The starting design is a 63-residue minibinder that lays three strands and a loop against a largely helical face of rubrerythrin from Bacteroidales. All structures here are computed, and every effect on binding is a model's judgement of the predicted interface, not a measurement.

Target sequence: MTHLSVSEERRNGVSQRGKYREELLRSQQGELDAVLMYQRLAKVVKTDKEREAFLQLAKEEGRHASVFHAYTQKALKPKKTMARIMPILYCLLGKKRLYKMIAKGEYDAAVGYEHLIADFPEVESVKNDEKRHGDIVSGLL

Starting binder: MEEFEVEGRKFTATYHEGSPANVALVQYTDADGEPDAVNFNYENPETASEEIRAQLEEFVAEQ

Co-folded model of the target and the binder:
Amino acid sequence: MTHLSVSEERRNGVSQRGKYREELLRSQQGELDAVLMYQRLAKVVKTDKEREAFLQLAKEEGRHASVFHAYTQKALKPKKTMARIMPILYCLLGKKRLYKMIAKGEYDAAVGYEHLIADFPEVESVKNDEKRHGDIVSGLL
Amino acid sequence: MEEFEVEGRKFTATYHEGSPANVALVQYTDADGEPDAVNFNYENPETASEEIRAQLEEFVAEQ
């Protein structure tokens, strides 16, 4: 599977979208879950600046979920686990440690999306947003 | 951004024209009072509102 022949593609019926399908679905799920996570986090932070930042991030994760949905064409339901845990983590870790963890997650997502761009060009805007999201969350400290 | 009301429930749609498909994110409050969301395709930006309303009506009926 390091390279595909014409007969290997015919036998499997695999396209590049099929090759990446599970990864695209995981990315779609993660972005959709993040909408709820950031909305929840906005309700527990102490300043208007933080609240407004997290509400804006929630909106942008919604756009990202839509980008992945356009490729996968599968409706997903957001999982509420992270959104429910986030207020607890805020209380237990404090904002300094929590925001560093969130920013790292955003930067890791940007790195992880890079290899998708050649086959899925709309993901480039998602990757760039994730890097900027890391900068925004870091800047709240 | 467009607000819908279906059977007394409010939904907020944000439209994302793109490739290979146009997709709306629809945000709402679930039966437990918690934030929730769902995505729908739409084919034509000029009819997006009608397309999304029809899908929301079906979505609510299936709840």

Binder H16, V23 and L25 rest along the target helix bearing G62, R63, S66, H69 and A70, while the loop's P20 and A21 cover target A70. On the fourth strand, binder N39 and N41 hydrogen-bond to target S66 and Q73, respectively. Binder D30 and D36 both form salt bridges with target K80.

## Candidate 1: S19T, D36E, N41Q

Binder S19 grazes target A70, Y71 and E122, while D36 and N41 hold target K80 and Q73. With all three changed, the design is expected to be a weaker binder. The longer E36 and Q41 keep the same partners, so the contacts offer no clear explanation.

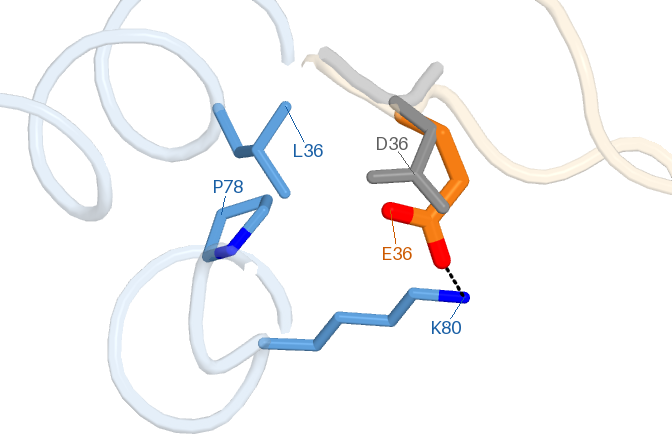
D36E beside target L36, P78 and K80, with the old side chain gray, the new one orange and target residues blue. The close-ups each come from a single predicted structure, whose polar contacts are dashed; the description keeps to bonds found in a majority of the models.

## Candidate 2: A24L, E34L, N41D

Binder A24 brushes target S66, E34 lightly contacts target R40 and K80, and N41 bonds to target Q73. A much weaker binder is expected. It cannot be placed reliably on the target, and no single change can be blamed.

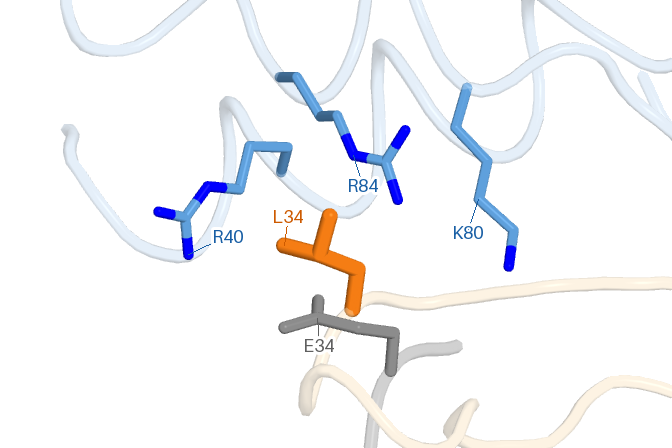
E34L with target R40, K80 and R84.

## Candidate 3: H16F

On the binder's second strand, H16 lies against target R63 and S66. Phenylalanine is expected to make a weaker binder. It keeps both contacts and adds target G62, but a wholly nonpolar ring may suit the arginine and serine less well.

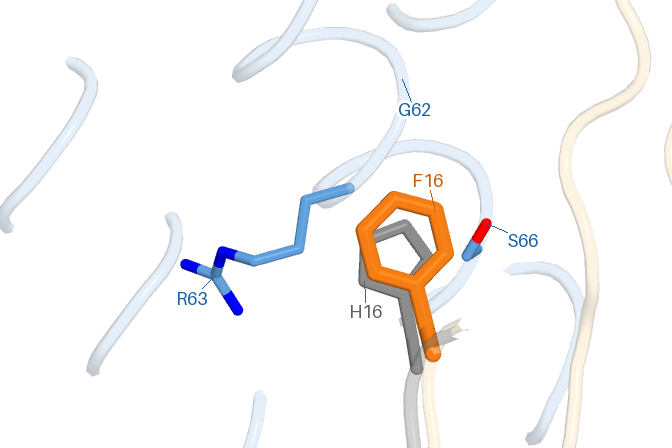
H16F with target G62, R63 and S66.

## Candidate 4: A21M, V23Y

Binder A21 and V23 share target A70, and V23 also meets target S66 and H69. This pair is expected to weaken binding. The binder shifts, with Y23 hydrogen-bonding to the backbone of target K59 and R63, and M21 covering target S66, V67 and A70. Binder H16 loses its original partners, suggesting that the added bulk displaces existing packing.

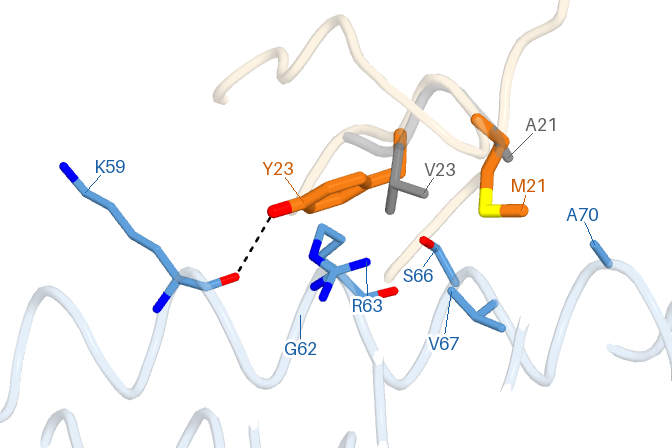
V23Y and A21M near target K59, R63, S66 and A70, with the old binder overlaid on the new pose.

## Candidate 5: N39L

Binder N39 hydrogen-bonds to target S66 and leans on H69. With leucine, the design is expected to be a much stronger binder, and it becomes the baseline. L39 gives up the hydrogen bond but nestles against target L32, A65 and H69. Covering that largely nonpolar patch probably outweighs the lost bond.

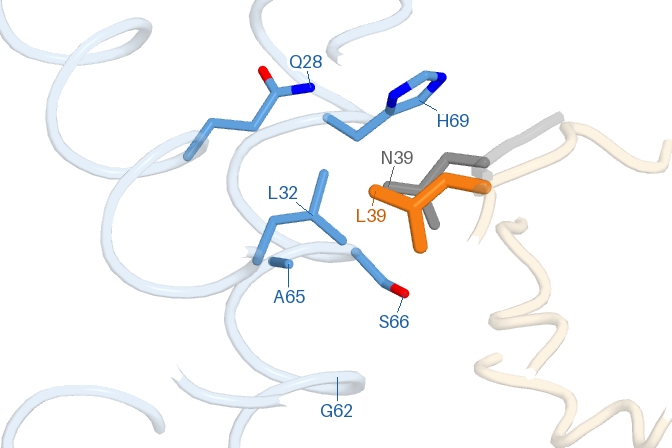
N39L with target L32, A65, S66 and H69.

## Candidate 6: P20I, A21F, D30S

In the binder loop, P20 covers target A70 and Y71, with A21 also on A70; third-strand D30 pairs with target K80. The prediction is a far weaker binder, with no dependable placement. Loop crowding or the missing charge could be responsible.

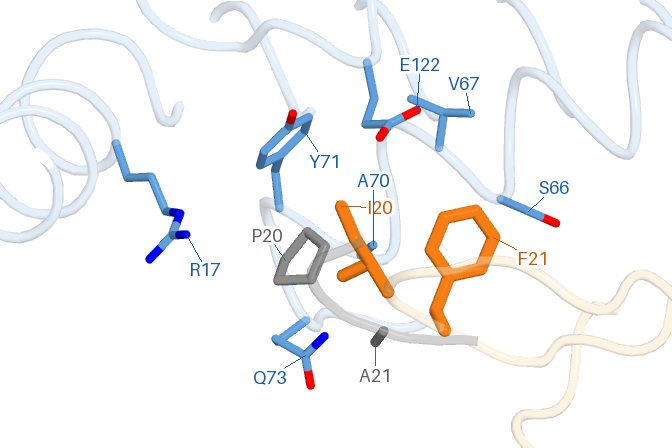
A21F and P20I near target S66, V67, A70 and Y71.

## Candidate 7: Q27M, V38R

Binder Q27, on the third strand, skims target V35, Q39 and K59, while V38, on the fourth, has no consistent partner. The candidate is expected to be a stronger binder, and both changes carry forward. M27 remains marginal, and R38 lies against target K77. Their long side chains may pack well enough to offset the like charges, though neither change is tested alone.

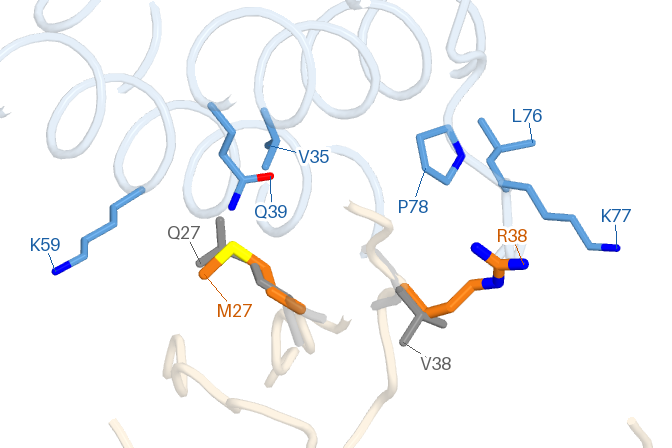
Q27M and V38R with target V35, Q39 and K77.

## Candidate 8: P20V, L25F, E34G

Binder P20 sits on target A70 and Y71, L25 on target G62, and E34 now forms a salt bridge with target R84. Stronger binding is expected, making this the baseline. V20 keeps the loop contacts, G34 loses the bridge, and F25 spans target G62 and V35. Glycine plausibly leaves room for the ring, but the gain belongs to the three changes together.

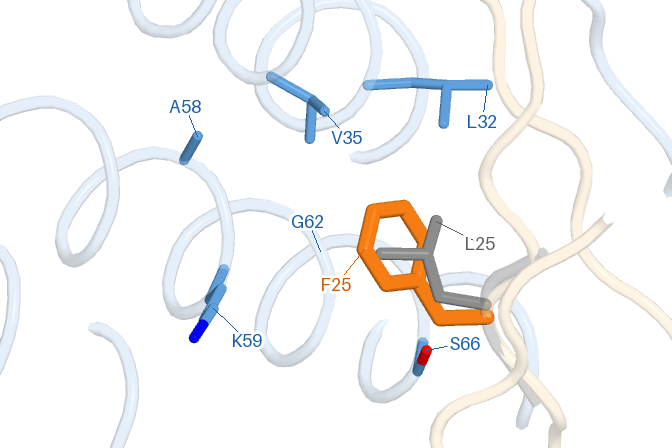
L25F with target L32, V35 and G62.

## Candidate 9: H16W, P35Q, A37Y

Binder H16 contacts target R63 and S66. On the fourth strand, P35 rests on target Q39 and R40, and A37 just reaches target L32, L36 and P78. This combination is expected to be a much weaker binder. No trustworthy arrangement emerges to show which larger side chain is at fault.

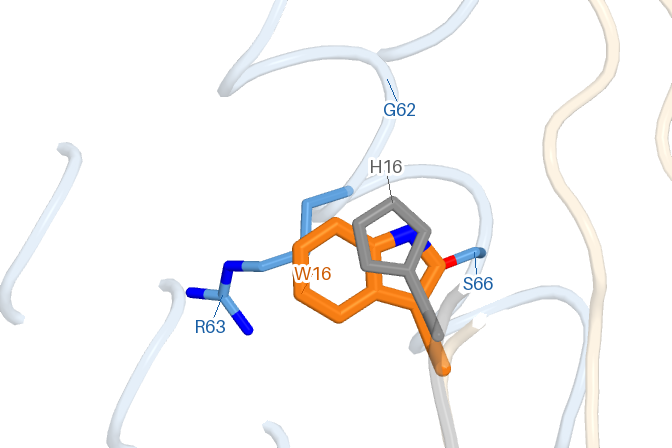
H16W with target G62, R63 and S66.

## Candidate 10: V23H, G34Y, R38Y

Binder V23 fits among target S66, H69 and A70, G34 grazes target R40, and R38 lies along target K77. Predicted binding falls sharply, and the binder's position becomes uncertain. Histidine may fit poorly in the valine's space, although either tyrosine could contribute.

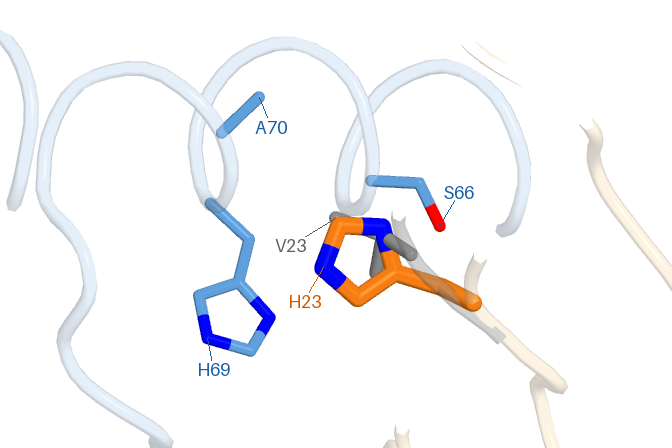
V23H with target S66, H69 and A70.

## Candidate 11: H16F

Binder H16 still meets target R63 and S66 in the current baseline. Phenylalanine is again expected to give a weaker binder. This time it retains only target S66, consistent with a poorer fit to this partly polar surface.

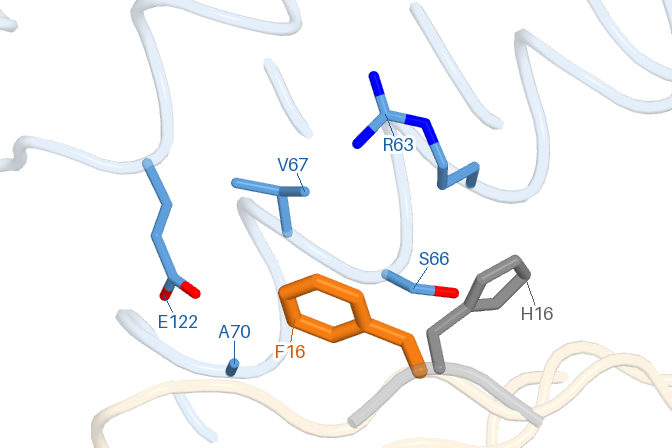
H16F with target R63, S66, V67, A70 and E122.

## Candidate 12: F25W

The binder's F25 lies over target V35 and G62. Tryptophan alone is expected to make a far weaker binder. The complex has no reliable geometry, suggesting that a site accommodating leucine or phenylalanine cannot take the double ring.

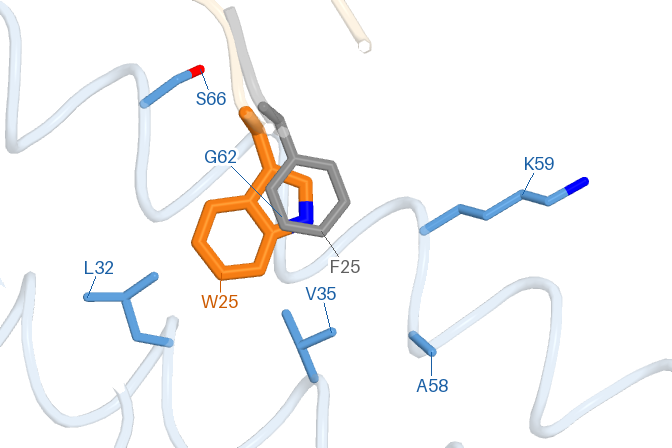
F25W with target V35, A58 and G62.

## Candidate 13: S19T

Binder loop residue S19 now has a backbone hydrogen bond with target E122. Threonine is expected to bind about as well, so serine stays. T19 adds packing and a hydrogen bond with target E122, plus a backbone bond with target R10, yet these bring no evident benefit.

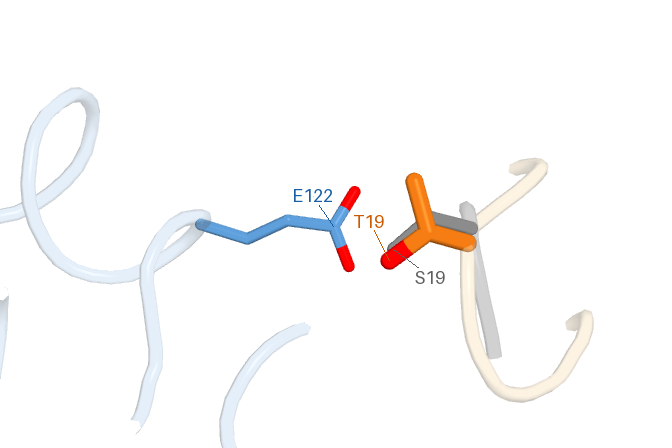
S19T beside target E122.

## Candidate 14: H16Y, A21E

Binder H16 lies on target R63 and S66, and A21 on target A70. A much weaker binder is predicted, without a convincing placement. A carboxylate may be costly against the target's alanine, but its effect cannot be separated from the tyrosine's.

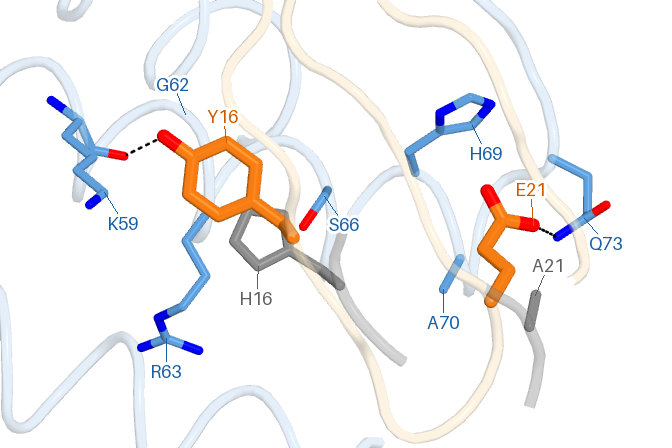
H16Y and A21E near target R63, S66 and A70.

## Candidate 15: H16W, L39T

Binder H16 touches target R63 and S66, while L39 contacts target L32, A65, S66 and H69. The pair is expected to give a stronger binder and joins the baseline. W16 extends the old contacts to target V67, A70 and E122, and T39 packs against and hydrogen-bonds to target H69. The indole's broad face and polar NH may offer what phenylalanine could not. Candidate 9 also contained W16, however, so the accompanying changes appear to matter.

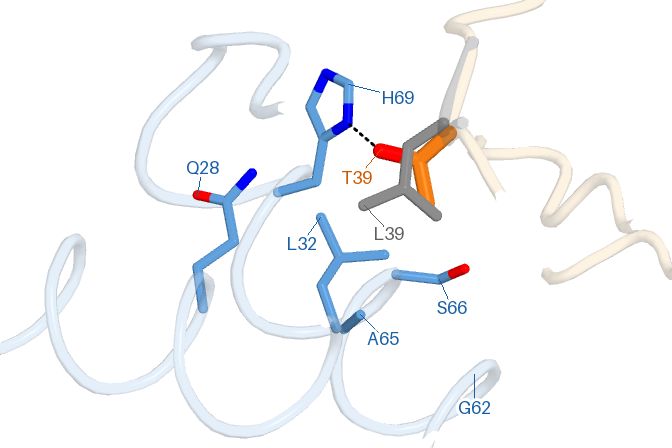
L39T with target L32, A65, S66 and H69.

## Candidate 16: S19A

Binder S19 now makes both backbone and side-chain hydrogen bonds with target E122. Expected binding is essentially unchanged with alanine, and the baseline stands. A19 keeps the backbone bond, so the hydroxyl seems dispensable.

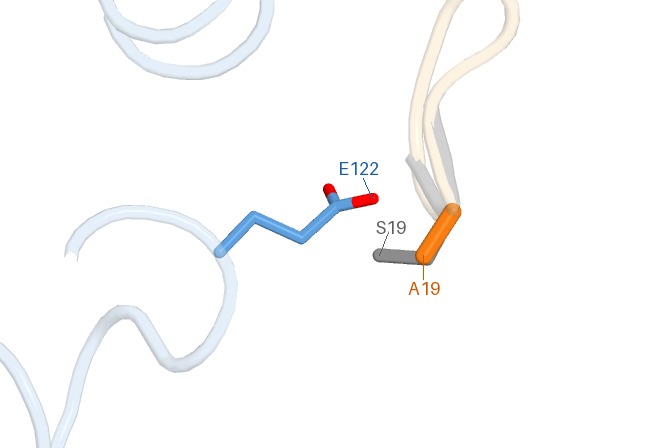
S19A beside target E122.

## Candidate 17: W16L, R38V, N41F

Binder W16 spreads across target R63, S66, V67, A70 and E122, R38 meets target K77, and N41 bonds to target Q73. This candidate is expected to be a much weaker binder. L16 no longer reaches target A70 or E122, V38 has no stable contact, and F41 trades the hydrogen bond for packing against target H69 and Q73. Any of these losses could matter.

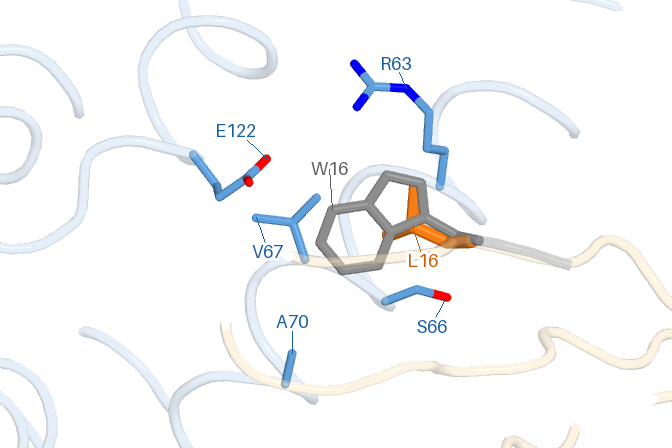
W16L with target R63, S66, V67, A70 and E122.

## Candidate 18: G18N, A21Q

In the binder loop, G18 brushes target E122 and A21 rests on target A70. Far weaker binding is expected. Both replacements keep those contacts, but binder W16 loses target A70 and binder P35 loses target R40. A reshaped loop may be disturbing how the strands sit.

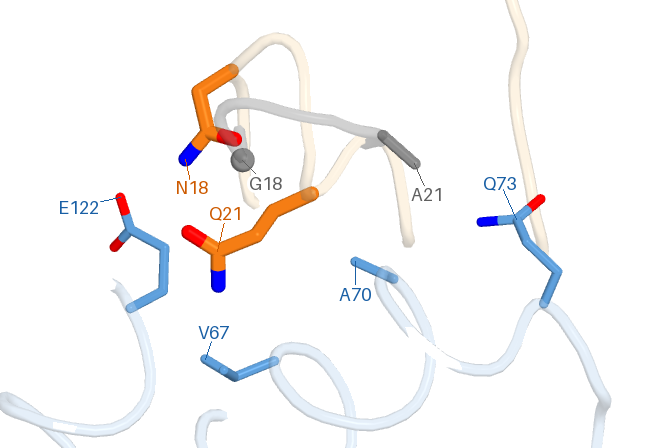
A21Q and G18N with target V67, A70, Q73 and E122.

## What the predictions favor

The best design is candidate 15, which is expected to be a much stronger binder than the start. It carries H16W, P20V, L25F, Q27M, E34G, V38R and N39T.

Final binder: MEEFEVEGRKFTATYWEGSVANVAFVMYTDADGGPDARTFNYENPETASEEIRAQLEEFVAEQ

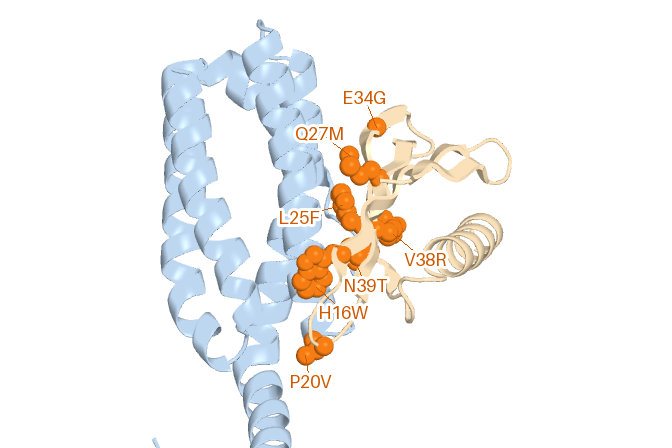
The final complex, with the target pale blue, the binder pale orange and side chains that differ from the start as orange spheres.

The predictions favor closely fitted coverage of the target helix from G62 to Y71. On the binder, that means tryptophan at 16, phenylalanine at 25, and compact nonpolar residues at 20, 21 and 23. At binder position 39, leucine gives the only gain traced to a single change, while threonine, bonding to target H69, serves alongside W16. Around this core, the best design keeps acids at 30 and 36 for target K80, proline at 35 against target Q39 and R40, arginine at 38 along target K77, and an amide at 41 for target Q73. Binder position 19 accepts serine, threonine or alanine.

The clearest things to avoid in the binder are phenylalanine at 16 and tryptophan at 25. Larger residues at 21 and 23, and replacements for N41, also consistently accompany weaker predicted binding, though always in combination with other changes.